# Fitting a Helical Minibinder to a Condensation Domain

How do you cover a greasy patch of protein while satisfying the polar groups around it? This site presents aromatic rings, a proline and a methionine, bordered by charged side chains and exposed backbone. Burying the nonpolar surface is generally favorable, but any polar group that loses its water needs a new partner.

The target is a condensation domain-containing protein from Actinomycetota, possibly a single domain of it. The structures here are modelled, and every effect on binding is a prediction drawn from them, with nothing measured.

Target sequence: MLSAVPDSEPDSAARMWHVTLTVEGAPVSASAIREALERLSDEHPFLLAGRYAPTRAEVRYWDEALDASTAMSLAARLWDEHRVSAGLPDWQVVGVEVIDQGNFHRRGRTAHGQLGLVAAGRILPF

Starting binder sequence: SPKFESEYERKIFEYIKRELEKKYKKVEKKGASKKLKEKLEKMLKNAENLKDLRKVFKEMKRFLSQ

Predicted starting complex, target first:
């Protein structure tokens, strides 16, 4: 086996990850959270789906990261990074799930990801 | 032509590609140079997977954030 690996890892070694991010906080109107998630979707075209309630939201999106730990760290910051620009409520991350692209497609083919894409509009109440 | 492991993977790719094509219209409206427009159009046309689409998005985001 040739192992002439360069001294640094280029960005091409990173993988794509399916991320599910769950946030919760103080109540807001349904229209306020829906509109904020629509703006988040405009800012993040890899966002597949968003679900909302007055105190809770769930977003699913694709992101690029070298490993699962990095993908989770990026996910934990997503909401706050877009909070001002998308007008998101000041809610807390209460859940993060990451799975790489290969494993996502192998075990979740008929699951939430497909339902999210089939459910037109992408941003819907729970 | 792009090759996918499943129909779901293909639908995700096509969905995101369409969203990037919509965002490309914003790039045009903001006055991107002819060189940048030609580059982005070629990248979108040639994209075969999500990593390719992410490269397109990064390029557009760099311009739109100026």
């Amino acid at each position: 086996m040739l192992s002439a690996v360069p001294d640094s890892e280029p960005d091409s070694a990173a993988r794509m990850w399916h991320v599910t991010l769950t946030v919760e906080g103080a109540p807001v109107s349904a229209s306020a959270i829906r509109e904020a998630l629509e703006r988040l979707s405009d800012e993040h075209p890899f966002l597949l789906a968003g679900r909302y309630a007055p105190t809770r939201a769930e977003v699913r999106y694709w992101d690029e990261a070298l490993d699962a730990s990095t993908a989770m760290s990026l996910a934990a910051r997503l909401w706050d990074e877009h909070r001002v620009s998308a007008g998101l409520p000041d809610w807390q991350v209460v859940g993060v799930e990451v799975i790489d692209q290969g494993n996502f497609h192998r075990r979740g083919r008929t699951a939430h990801g497909q339902l999210g894409l089939v459910a037109a509009g992408r941003i819907l109440p729970f | 032509s792009p090759k996918f492991e499943s129909e779901y993977e293909r639908k995700i790719f096509e969905y995101i590609k369409r969203e990037l094509e919509k965002k490309y219209k914003k790039v045009e409206k903001k006055g991107a140079s002819k060189k940048l427009k030609e580059k982005l159009e070629k990248m979108l046309k040639n994209a075969e997977n999500l990593k390719d689409l992410r490269k397109v998005f990064k390029e557009m985001k760099r311009f739109l954030s100026q």

The 66-residue binder meets the target with helices 1 and 3. Each mutant makes one change to the running best, initially the starting binder, and is compared with it.

## 1. L50->Q

Q: What happens when a leucine on binder helix 3 becomes glutamine?

A: The mutant is predicted to bind worse. L50 rests against the target's M16 and W62, whereas the glutamine version cannot be placed reliably. A polar amide is probably a poor partner for these nonpolar side chains.

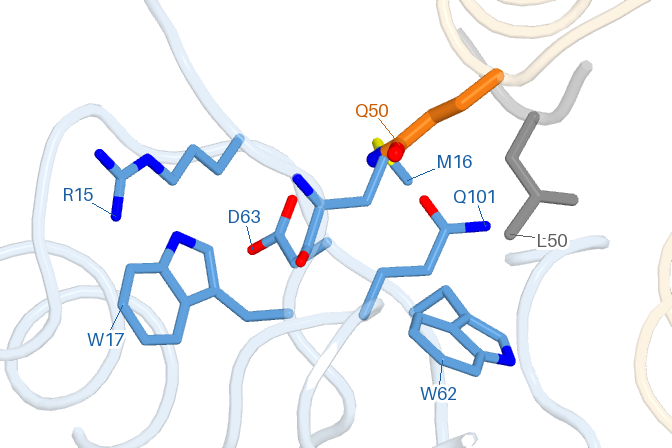
L50->Q laid onto the earlier pose, with the old side chain gray, the new one orange, and target residues including M16 and W62 blue. Each close-up shows one of several predicted models, with close polar atoms joined by dashes; some don't hold up in repeat predictions, and the text doesn't count them.

## 2. K23->G

Q: How does helix 1 fare with glycine in place of this lysine?

A: The modelled interface deteriorates. K23 hydrogen-bonds to the backbone of target D42 and lies against P45; with glycine, the binding pose is uncertain. Glycine has no side chain to cover the proline and may also loosen the helix.

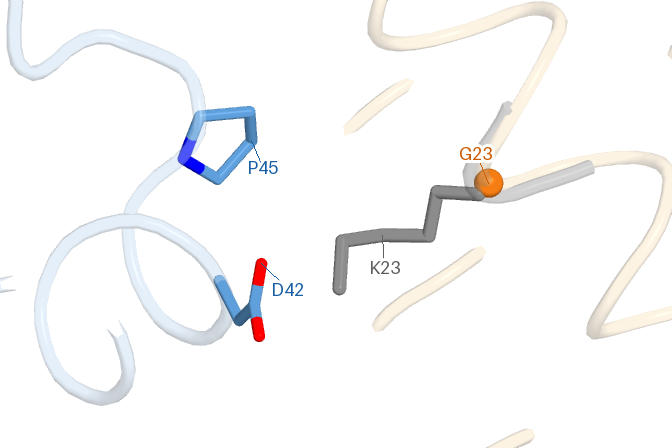
K23->G laid onto the earlier pose, beside target D42 and P45.

## 3. Y8->R

Q: Near the start of helix 1, what follows from trading an aromatic ring for a positive charge?

A: The calculation disfavors it. Y8 touches target F104, H105 and Q114, and the mutant has no dependable pose. The ring may help seat this version of the binder.

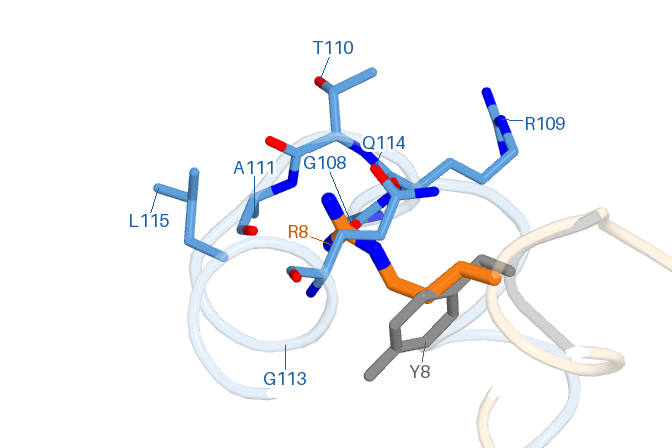
Y8->R laid onto the earlier pose, near target R109, Q114 and L115.

## 4. L53->F

Q: Does position 53 on helix 3 prefer leucine or phenylalanine?

A: Phenylalanine is inferior by the score. L53 meets target F46, and although two aromatic rings can pair well, the mutant's placement is unresolved. Perhaps the larger, stiffer side chain does not fit.

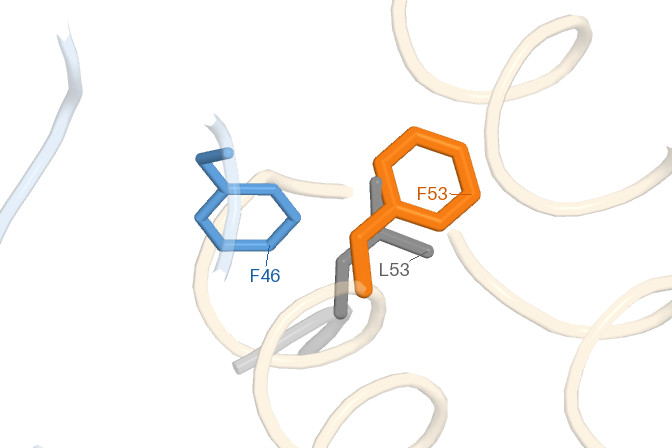
L53->F beside target F46.

## 5. I16->Y

Q: And tyrosine for an isoleucine in the middle of helix 1?

A: This is predicted to diminish binding, so the starting binder remains the running best. I16 also leans on target F46. The mutant gives no trustworthy arrangement to inspect, but crowding or a buried hydroxyl could be responsible.

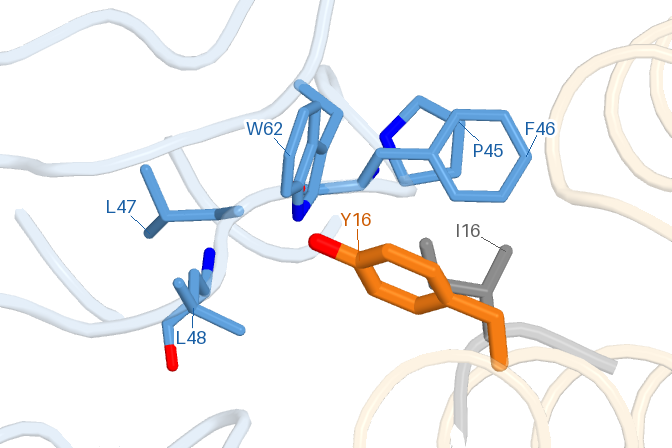
I16->Y among target F46, L48 and W62.

## 6. K11->E

Q: What does reversing a charge on helix 1 do?

A: The mutant is far superior by the score and becomes the running best. Neither K11 nor E11 holds a steady contact with the target. Elsewhere, binder Y8 gains target R109, while binder I12 and R54 lose target L48 and M16, respectively. These shifts do not explain so large a gain. Altered electrostatics, within the binder or across the interface, is one possibility.

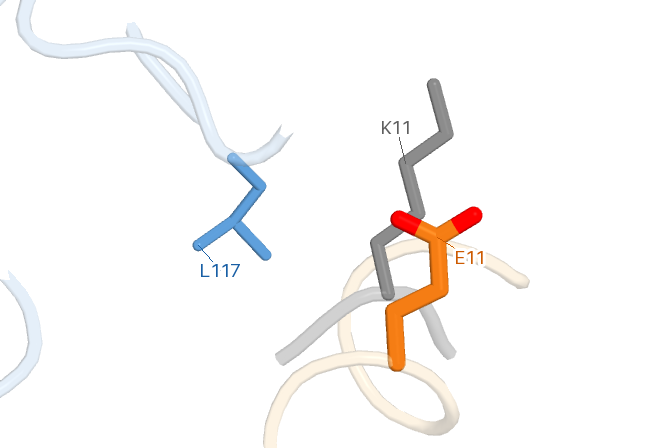
K11->E with target L117.

## 7. R54->W

Q: With E11 in place, how does tryptophan compare with arginine on helix 3?

A: The modelled interface improves, and W54 is carried forward. R54 contacts target F46 and E64 and forms salt bridges with D63 and E64. W54 gives up the bridges but spreads across target M16, F46, D63 and E64, hydrogen-bonding to E64. Binder L20 also reaches target F46, while binder Y8 leaves R109. The indole plausibly suits this boundary because it covers nonpolar surface while still offering a donor to an acid.

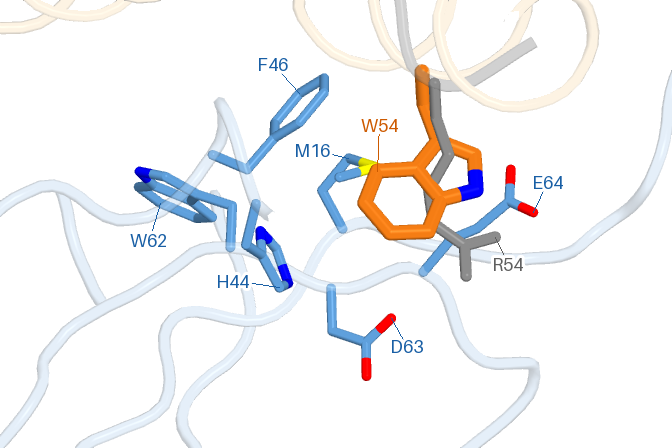
R54->W amid target M16, F46, D63 and E64.

## 8. K23->M

Q: What if position 23 stays long but loses its charge?

A: Predicted binding is about the same, and the running best keeps lysine. M23 drops the hydrogen bond to target D42 but still covers P45. Set beside the earlier glycine mutant, this suggests that a long, helix-friendly side chain matters more than that bond.

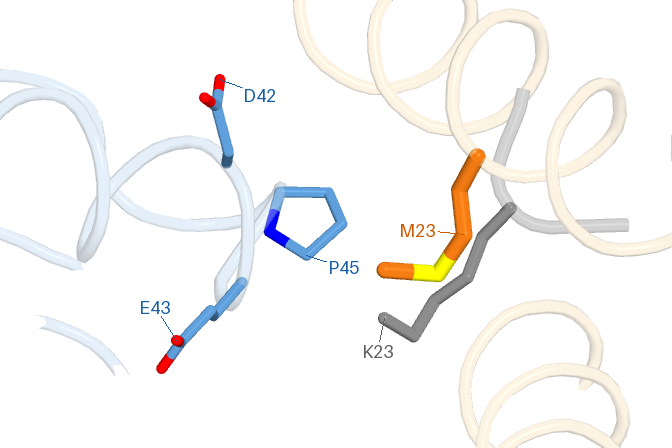
K23->M near target D42, E43 and P45.

## 9. L20->I

Q: Does the branching of this helix 1 side chain matter?

A: The calculation finds little difference, and L20 stays. Both isomers sit against target P45 and F46, apparently supplying equivalent nonpolar bulk.

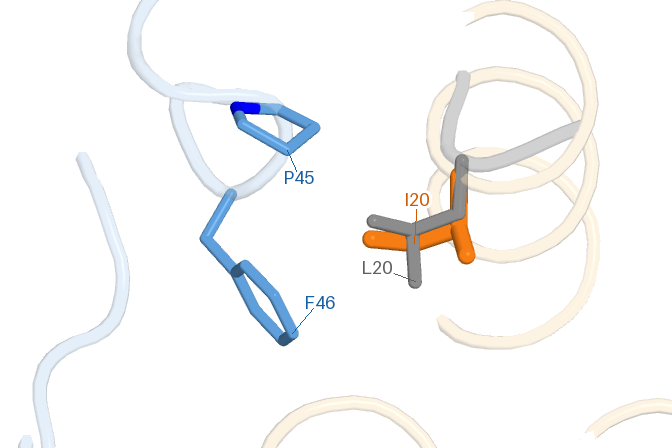
L20->I against target P45 and F46.

## 10. Y8->R

Q: How does this change fare in a binder that now carries E11 and W54?

A: This time it is about level by the score, and Y8 is retained. The tyrosine here contacts target F104 and L117; arginine instead lies against G108 and hydrogen-bonds to its backbone. With the other changes present, the binder may depend less on this ring.

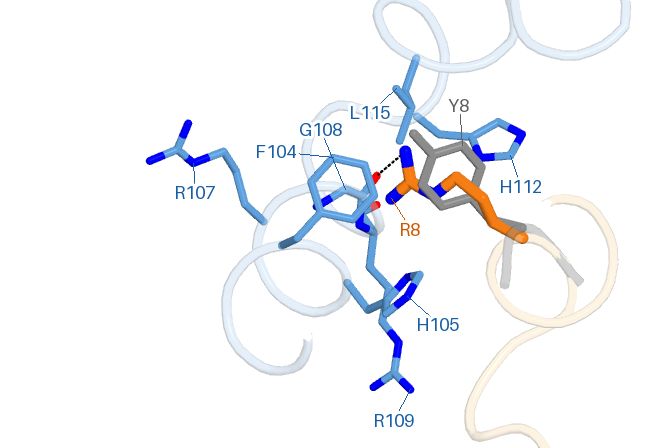
Y8->R near target F104, H105 and G108.

## 11. E19->N

Q: What comes of replacing an acid on helix 1 with a shorter, neutral amide?

A: The change is predicted to boost binding, and N19 joins the running best. E19 pairs with target R122 in the starting binder, but by this stage it only touches P45. N19 keeps that contact and adds a hydrogen bond to the P45 backbone. The likely advantage is that an amide can donate to a carbonyl, which a carboxylate cannot.

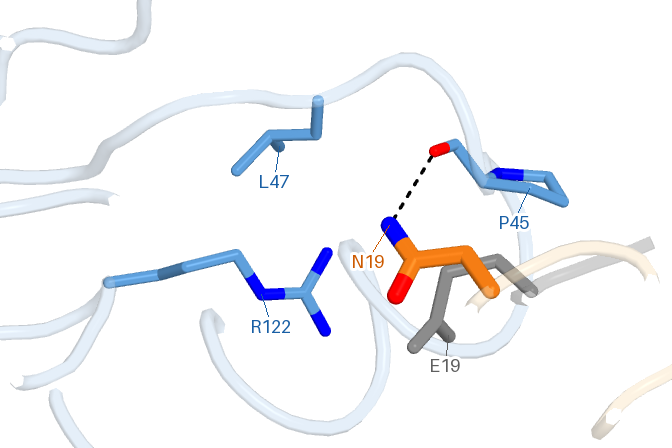
E19->N beside target P45, L47 and R122.

## 12. L20->M

Q: How does flexible methionine compare with leucine at position 20?

A: It is predicted to bind worse. M20 still meets target P45 and F46, but binder Y15 loses its hydrogen bond and packing with target R122, touching A120 and G121 instead. An unbranched chain may seat helix 1 differently, with the cost appearing farther along it.

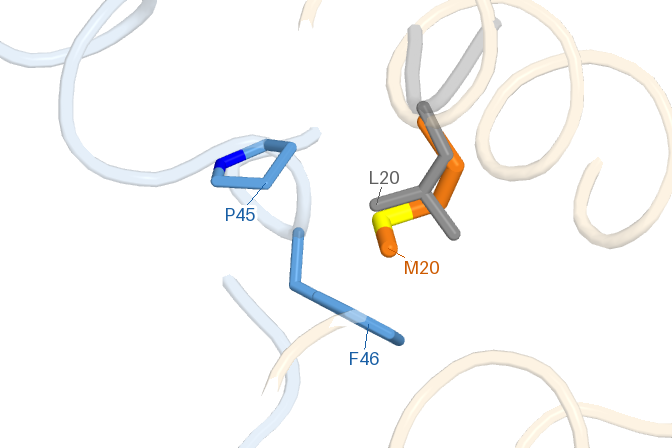
L20->M with target P45 and F46.

## 13. K26->H

Q: Farther down helix 1, what is the effect of histidine for lysine?

A: The modelled interface is essentially unchanged, so K26 stays. Neither residue engages the target consistently, which probably accounts for the indifference.

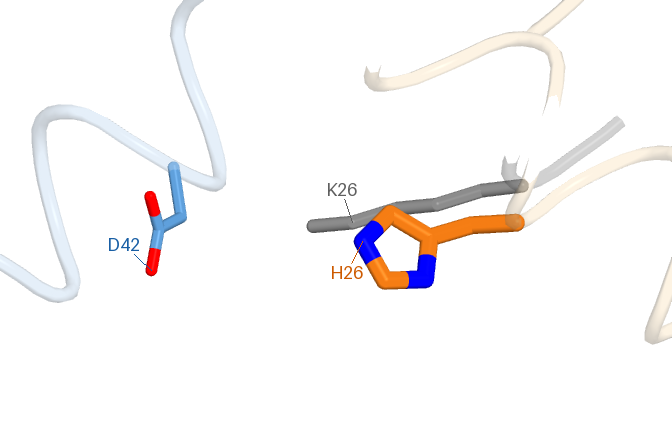
K26->H with target D42.

## 14. W54->R

Q: With N19 present, what happens if arginine returns to position 54?

A: The reversal is disfavored by the calculation. Salt bridges to target D63 and E64 return, but this position loses M16, H44 and F46. Binder L20 also loses target F46, and binder Y15 parts from R122, although binder L50 gains M16. Broad coverage again seems worth more here than charge pairing.

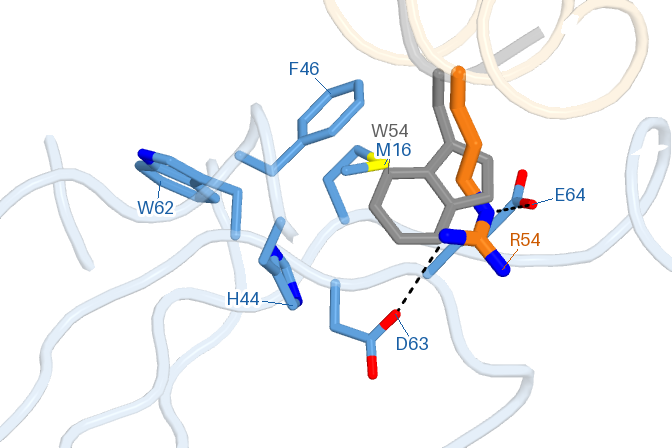
W54->R among target M16, H44, F46, D63 and E64.

## 15. N19->W

Q: What does tryptophan do at position 19?

A: The modelled interface deteriorates sharply. W19 touches target D42 and P45 but lacks asparagine's backbone hydrogen bond. Binder L20 loses target P45 and F46, and binder K23 loses its bond to D42. The bulky ring probably props this stretch of helix away from the surface.

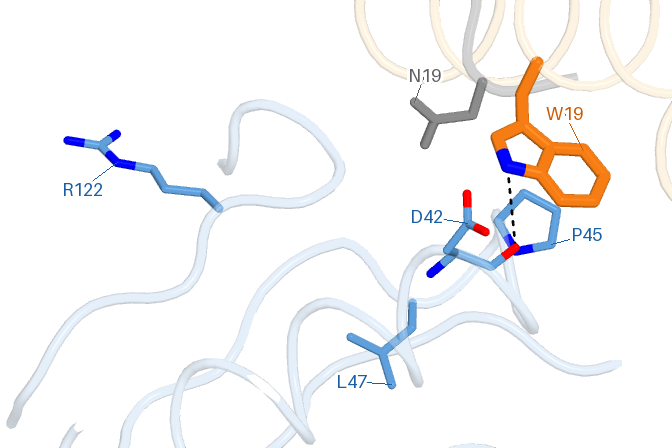
N19->W near target D42, P45 and R122.

## 16. L20->Y

Q: How does position 20 respond to an aromatic side chain?

A: The mutant is far inferior by the score. Leucine nestles against target P45 and F46, while tyrosine leaves the binding geometry in doubt. Together with the isoleucine and methionine results, this suggests a space shaped for a compact, branched side chain.

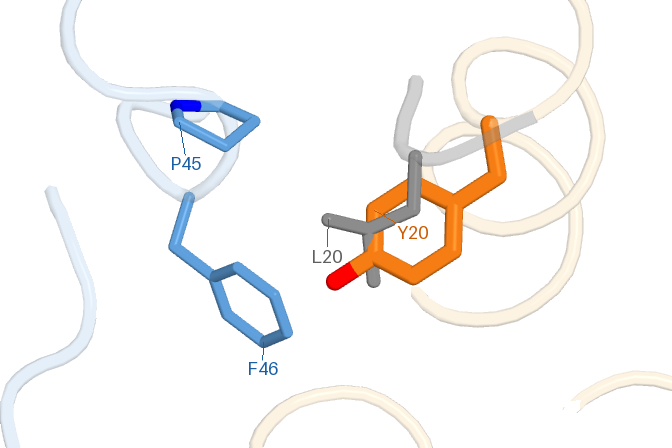
L20->Y beside target P45 and F46.

## 17. K26->E

Q: What does a lysine-to-glutamate swap do at position 26?

A: Predicted binding hardly moves, and the running best stands. Neither side chain has a lasting target contact. The contrast with position 11 suggests that where a charge sits matters more than net charge alone.

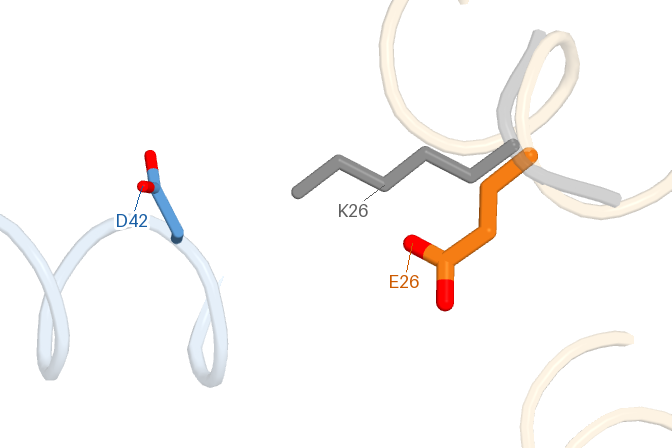
K26->E with target D42.

## The resulting design

The best design overall is K11->E + E19->N + R54->W. It is predicted to bind far better than the start, and its interface is modelled with confidence.

Final binder sequence: SPKFESEYEREIFEYIKRNLEKKYKKVEKKGASKKLKEKLEKMLKNAENLKDLWKVFKEMKRFLSQ

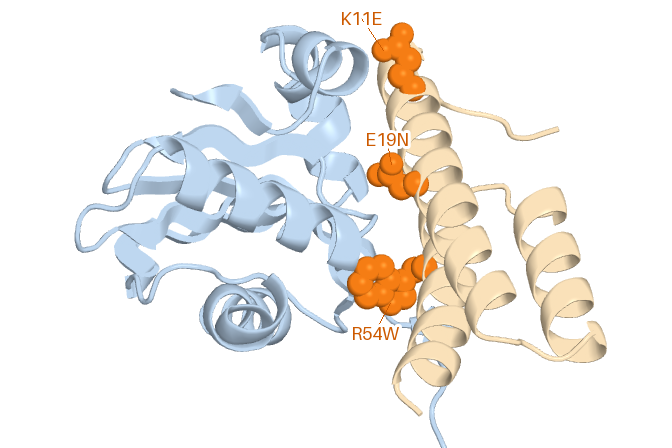
The whole final complex, with the target pale blue, the binder pale orange, and the side chains of K11->E + E19->N + R54->W as orange spheres.

## What this target wants from a binder

The predictions favor a nonpolar core, with binder I16, L20, L53 and F57 gathered around the target's P45 and F46, and binder I12 and L50 on W62. Position 20 does best with leucine or isoleucine.

Around that core, they favor side chains that combine packing with hydrogen bonding: tryptophan at 54 for target E64, and asparagine at 19 for the P45 backbone. Binder Y15 and K51, never varied, bond to target R122 and to the backbone of D11 and A14, respectively. Position 23 accepts a long side chain, charged or neutral. Glutamate is strongly favored over lysine at 11 for reasons the contacts leave open, while position 26 is tolerant and position 8 depends on the rest of the binder.

The calculations argue against the aromatic replacements tried at 16, 19, 20 and 53, and against methionine at 20, glycine at 23, glutamine at 50 and arginine at 54.